A proline in a surface loop, with a tyrosine right beside it, marked the site on a TIGR00725 family protein where this antibody Fv was modelled. Every structure and every statement about binding here was computed, not measured.

Target sequence: MQVGVIGSGSCYDDVCEFAFRLGQLLAERGCVVINGGLGGVMEAVSRGVSSRGGVAIGIVPGKDRRDANPYCKYVIATNMGHARNMIIVHSSDVLVAVGGGYGTVSEMAIALKEGKRVVAYKPAVKLEGLIVVKTPEEAVSKALEGLE

Starting Fv, heavy chain (HC) and light chain (LC): VH: QVQLQQSDAELVKPGASVKISCKASGYTSTNYILHWVKQKPEQGLEWIGYIVQSHDRLKYNEKFKGKATLTADKSSSTAYMQLNSLTSEDSAVYFCKMEPLQYWGQGTTLTVSS VL: DIVMTQSQKFMSTSLGNRVSVTCKASQNVFDALAWFQQKPGQSPKTLIYSATKRQSGVPDRFTGSGSGTDFTLTINNVQSEDLAEYFCQQYFSIRLTFGGGTKLEIK

Backbone model:
Amino acid sequence: MQVGVIGSGSCYDDVCEFAFRLGQLLAERGCVVINGGLGGVMEAVSRGVSSRGGVAIGIVPGKDRRDANPYCKYVIATNMGHARNMIIVHSSDVLVAVGGGYGTVSEMAIALKEGKRVVAYKPAVKLEGLIVVKTPEEAVSKALEGLE
Amino acid sequence: QVQLQQSDAELVKPGASVKISCKASGYTSTNYILHWVKQKPEQGLEWIGYIVQSHDRLKYNEKFKGKATLTADKSSSTAYMQLNSLTSEDSAVYFCKMEPLQYWGQGTTLTVSS
Amino acid sequence: DIVMTQSQKFMSTSLGNRVSVTCKASQNVFDALAWFQQKPGQSPKTLIYSATKRQSGVPDRFTGSGSGTDFTLTINNVQSEDLAEYFCQQYFSIRLTFGGGTKLEIK
């Protein structure tokens, strides 16, 4: 199961804590976590995955794998800038959005248009079809429901 | 079984440089974080920095910037720490430590003696 | 930096007793905490990771508890080979930090 985790390149307080715990839980379920490989939510979820010996794949927008946070087990350098977000969506069986701004909203919208399940914590906008959750445990339960 | 094998103890003069090695074996993943840690007798442990084995991303504790240089040889699964401009304050046991697995190297004793 | 505090520098006990070593973090580290043992002249050996999980090959008399900022290593049925120094270590931040250690003496 490949789970895409999307969110801002910066995060604070409850958003960071959510991302970290989400990463731990996904790793415990044997999921591979796909993310953008940079800071903020991407780093927090990757740290959570790594703390459990799991696999986080960072798909970075630049040409240098060294741009990735240190917790990504594998790094794909794309040199595609924002276009790399489509790789995250298409490489994921399900997505979990953690806070975020316009970039996260665009990824959620693309994923929903592609017919993929999107679970969201504190989404910036309410899109029809989102599964909004309040805890990382609920996020994993909803993300994996019927897909294991 | 995962093992981190470090190079032998070193006895060096002040002002010299030394390069300590740490070779990983028994671990099939090519991506791991390798930390370096300093311990003086009867004192605590002090983090020096890390290097990601597969792609050389690294960061130093500010105290060791300029003192330590971390490198990795991907083909041999070996990481290196070079310590420069040695003084008696650099005499310690130096450990490598793997993450996400929590294995320690056996340590390399460095003695800087005039 | 995340400061890890072990307020007990020395502890003394008898064979078969139960002892607890405590560790406080200066901020929430969730369960990203390890306990390791170091015997005189030897390298560290990880006992507990993720605050509560035993590393492979570690006897079940070693248990970890706690989360967030307060953590405890409990040694049940203390054996003579448990003479060592015990450290906590957080790995929530990539900048690893360590407790000052607790030396266990067995009478």

Residues are numbered sequentially along each chain, not by an antibody convention, and those without an HC or LC label belong to the target.

That proline was P70. In the starting model, HC I33, Y50, V52 and R57 and LC I94 surrounded it, and the two isoleucines also touched Y71. HC N31 and R57 hydrogen-bonded to the loop's backbone at K73 and A68. On the neighboring helices, LC F30 lay against E17 and F20, and LC F92 against F20 and R47, while LC D31 made a hydrogen bond to Q24 and a salt bridge with R52. Each mutant was built on the running best and compared with it.

HC Y50W, in CDR-H2, ranked far lower than the start. The tyrosine had rested against P70, a common pairing because an aromatic face suits a proline ring. With tryptophan, the Fv could not be placed reliably on the target, so there were no new contacts to read. The larger indole may not have fitted the space beside the proline.

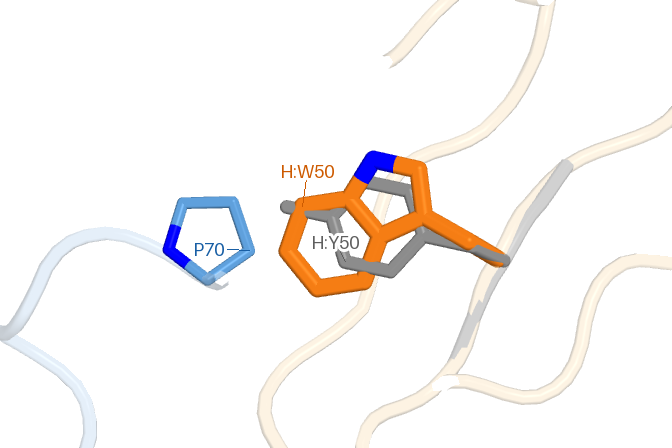
HC Y50W near target P70, with the mutant laid onto the earlier design's pose; in the close-ups the old side chain is gray, the new one orange and target residues blue. Throughout, dashed lines are the polar contacts of just the one model drawn; a bond that most other predictions lack is treated as absent in the text.

LC Y91R, in CDR-L3, was computed to be strongly unfavorable. The tyrosine had made no consistent contact with the target, yet the arginine mutant had no dependable binding pose. The contacts did not explain this. The ring may have supported the shape of its CDR, or a positive charge may have been unwelcome on a surface facing R47.

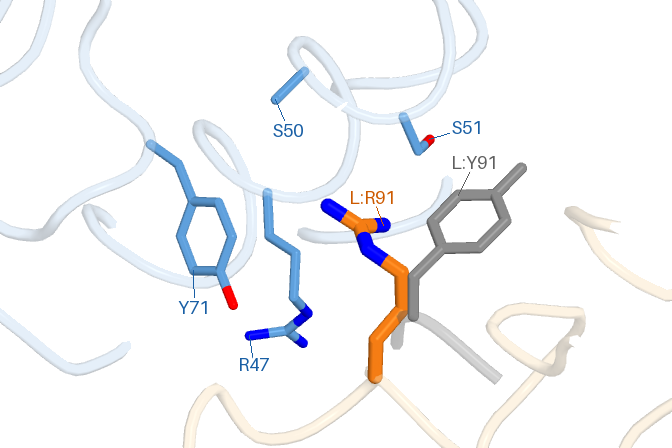
LC Y91R with target R47, S50, S51 and Y71.

With HC Y50I, predicted binding was greatly reduced. The tyrosine's contact with P70 again gave way to an uncertain model of the complex. Isoleucine is hydrophobic, but it is shorter, branched and without a flat face. Since both a larger and a smaller residue fared badly, the position probably depended on tyrosine's particular size and shape.

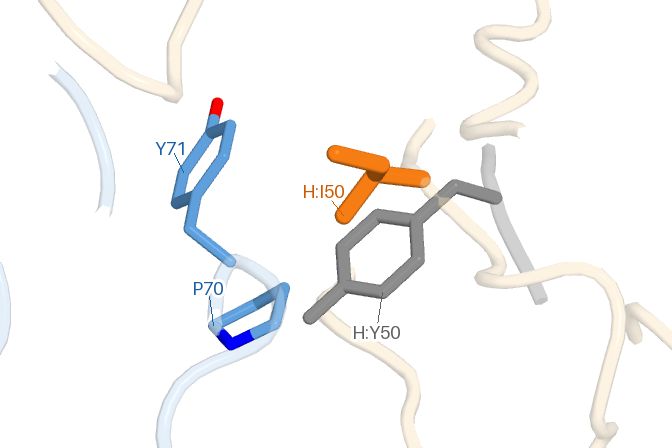
HC Y50I with target P70 and Y71.

LC F92Y, in CDR-L3, was expected to be a much stronger binder and became the running best. Like the phenylalanine, the tyrosine lay against F20 and R47 and made a backbone hydrogen bond to R47, so the contacts alone did not account for the gain. The replacement kept the ring and added only a hydroxyl, which plausibly suited a spot shared by an aromatic residue and a charged one.

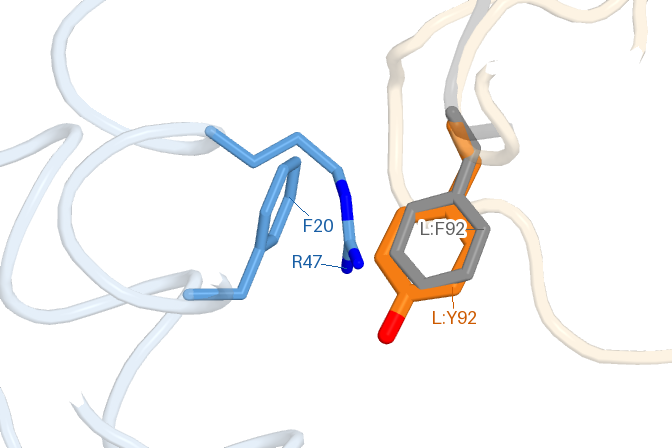
LC F92Y with target F20 and R47.

LC I94S, also in CDR-L3, was far inferior by the score. Isoleucine had covered P70 and Y71 while its backbone hydrogen-bonded to Y71. The serine mutant settled into no trustworthy pose. A small polar side chain probably left too little nonpolar surface to meet the two rings.

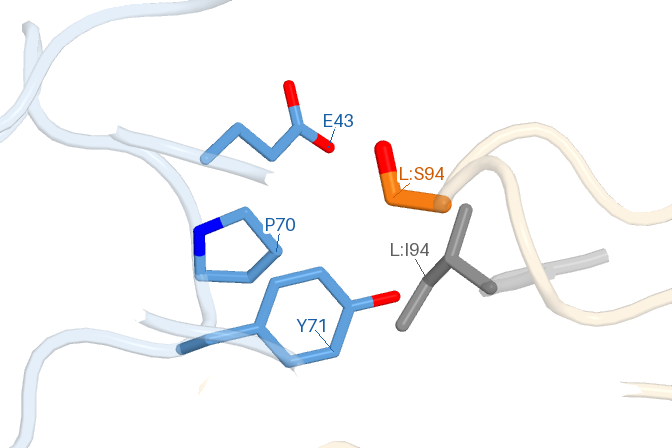
LC I94S with target E43, P70 and Y71.

LC F30S, in CDR-L1, ranked far lower than the running best. The phenylalanine had lain across E17 and F20, and without it the placement of the Fv became uncertain. Serine can neither cover an aromatic ring nor shield the carbon chain of a glutamate, so lost packing on this helix was the likely cause.

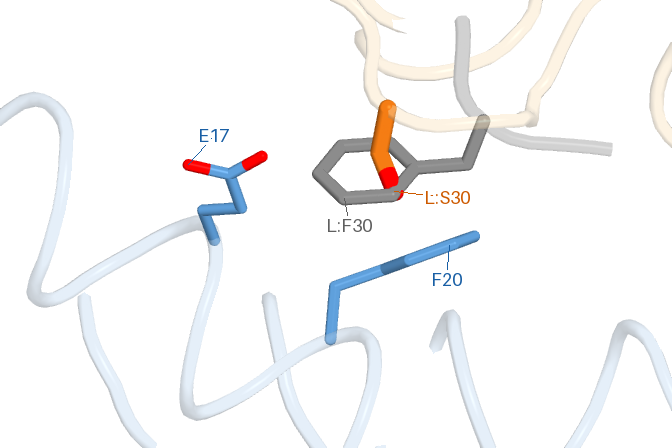
LC F30S with target E17 and F20.

HC H55Y, in CDR-H2, improved predicted binding and was carried forward. Histidine had touched only R65. Tyrosine kept that contact, reached V75, and hydrogen-bonded to the backbone at N69 and C72. Its greater length apparently let it join packing with polar contacts to the target's main chain, which offers hydrogen-bond partners wherever a loop leaves it exposed.

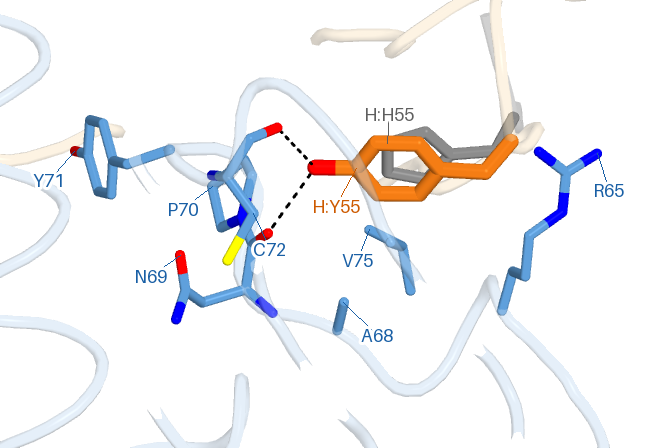
HC H55Y with target R65, V75 and the loop from A68 to C72.

HC D56G, at the adjacent position, was computed to be favorable and joined the running best. Aspartate had leaned on R66, whereas glycine only grazed it, and the hydrogen bond from HC N31 to the K73 backbone disappeared as well. A gain despite these losses was not explained by the contacts. Glycine tolerates backbone angles that strain other residues, so it may have eased the turn of CDR-H2.

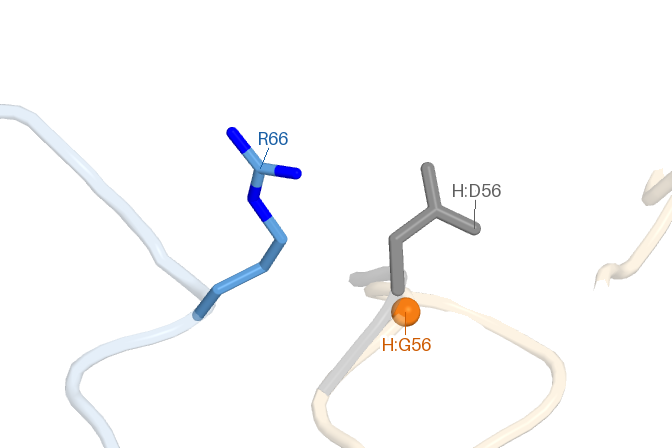
HC D56G with target R66.

LC I94S, now made on the design carrying HC H55Y+D56G, was expected to be a weaker binder, though the drop was smaller than before. This time the pose was readable. Serine retained the backbone hydrogen bond to Y71 but lost the packing against P70 and Y71, and HC R57 lost a hydrogen bond to the R66 backbone. Because the main-chain bond at LC position 94 survived, isoleucine's value probably lay in its side chain.

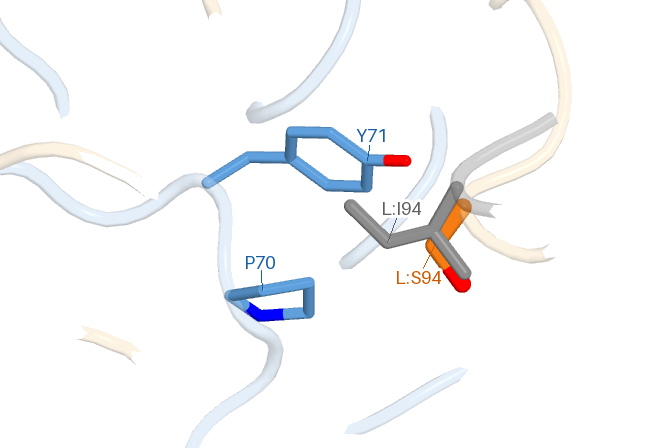
LC I94S with target P70 and Y71.

For HC N31A + LC Y92L, predicted binding fell sharply. In CDR-H1, asparagine had been touching K73 and Y74, while alanine merely brushed P70. In the running best, LC Y92 had by then acquired a further hydrogen bond to R47. Leucine lost that bond and the packing against R47, lying against E17 and F20 with the backbone bond to R47 intact. HC R57 also drew away from P70. Either replacement could have caused the decline, and this mutant could not separate them.

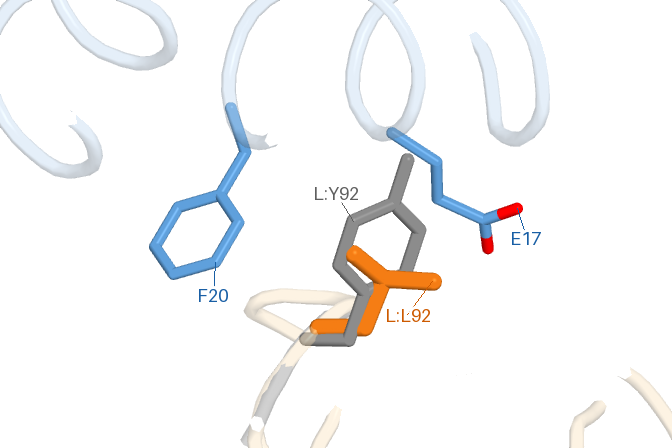
LC Y92L with target E17 and F20, the old binder laid onto the new pose.

HC V52T, in CDR-H2, left predicted binding essentially unchanged. Threonine has nearly the shape of valine and touched P70 just as valine had, while HC Y55 gained a hydrogen bond to the P70 backbone. Shape seemed to matter more than polarity here. With no clear advantage to the replacement, valine stayed.

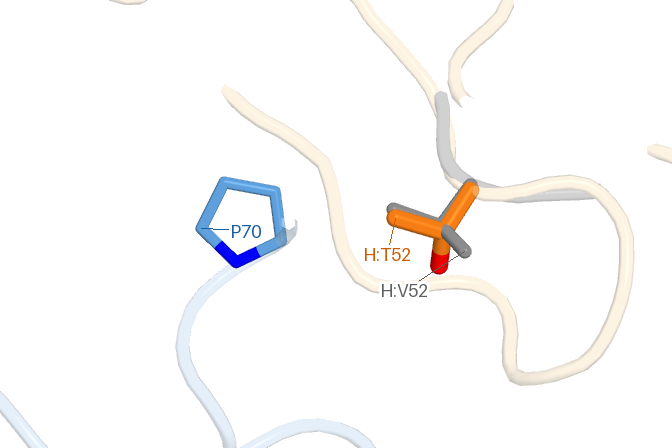
HC V52T with target P70.

HC S29D+N31H, both in CDR-H1, was superior by the score and became the running best. Serine had had no lasting target contact, whereas aspartate formed a salt bridge with K73. At HC position 31, asparagine's contacts with K73 and Y74 gave way to a histidine that lay against Y71, C72 and K73 and hydrogen-bonded to the backbone at P70 and C72. HC R57 shifted its packing from P70 to R66. A complementary charge and a ring able to hydrogen-bond both made chemical sense, but the gain could be assigned only to the pair.

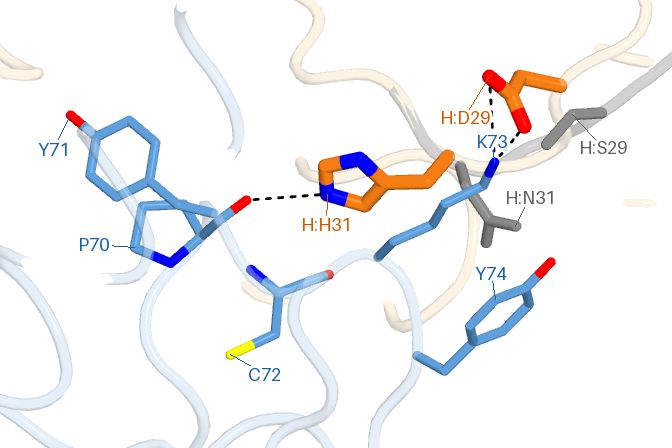
HC S29D+N31H with the target stretch from P70 to Y74, including K73.

LC F30R ranked lower than the running best. Arginine still touched E17 and F20 and added a salt bridge with E17, and LC S50 gained a hydrogen bond to R52. More contacts thus did not mean a better design. An exposed salt bridge often gains little, because both charges must shed water. Taken with the serine mutant, this suggested that the position needed bulk and did best with a nonpolar ring.

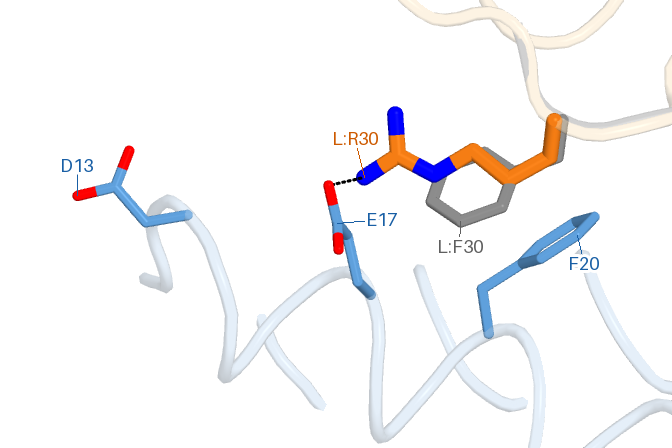
LC F30R with target D13, E17 and F20.

LC K53L, in CDR-L2, ranked about level with the running best and was not kept. Lysine had placed a positive charge near R52, and leucine removed it without forming any stable contact of its own. The repulsion was probably weak, as it often is between flexible side chains in water.

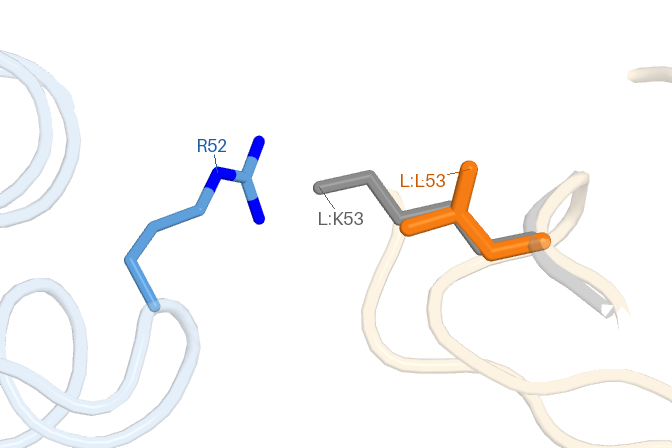
LC K53L with target R52.

The best design overall carried HC S29D+N31H+H55Y+D56G and LC F92Y. It ranked far higher than the start, and its interface was predicted with confidence.

Final Fv: VH: QVQLQQSDAELVKPGASVKISCKASGYTDTHYILHWVKQKPEQGLEWIGYIVQSYGRLKYNEKFKGKATLTADKSSSTAYMQLNSLTSEDSAVYFCKMEPLQYWGQGTTLTVSS VL: DIVMTQSQKFMSTSLGNRVSVTCKASQNVFDALAWFQQKPGQSPKTLIYSATKRQSGVPDRFTGSGSGTDFTLTINNVQSEDLAEYFCQQYYSIRLTFGGGTKLEIK

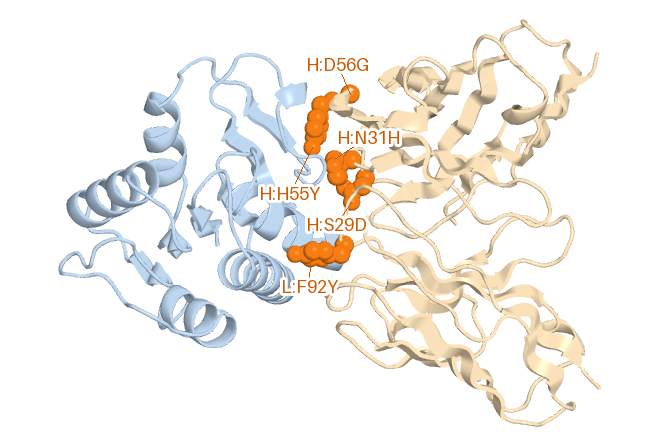
The whole final complex, with the target pale blue, the binder pale orange and the side chains that differ from the start as orange spheres.

For this target, the predictions favored close nonpolar cover over P70 and Y71, with tyrosine at HC 50, isoleucine at LC 94 and a small branched residue, valine or threonine, at HC 52. Around that center they favored side chains that could both pack and hydrogen-bond to the loop's backbone: tyrosine at HC 55, and histidine at HC 31 together with an aspartate at HC 29 facing K73. Glycine was preferred to aspartate at HC 56. On the helices they favored aromatic rings against F20, namely phenylalanine at LC 30 and tyrosine at LC 92, the latter also engaging R47. HC I33, HC R57 and LC D31 remained in the interface but were never varied.

The predictions argued against swapping HC Y50 for tryptophan or isoleucine, shrinking LC F30 or LC I94 to serine, trading the LC F30 ring for a salt bridge, combining HC N31A with LC Y92L, or putting arginine at LC 91, even though its tyrosine had no steady hold on the target.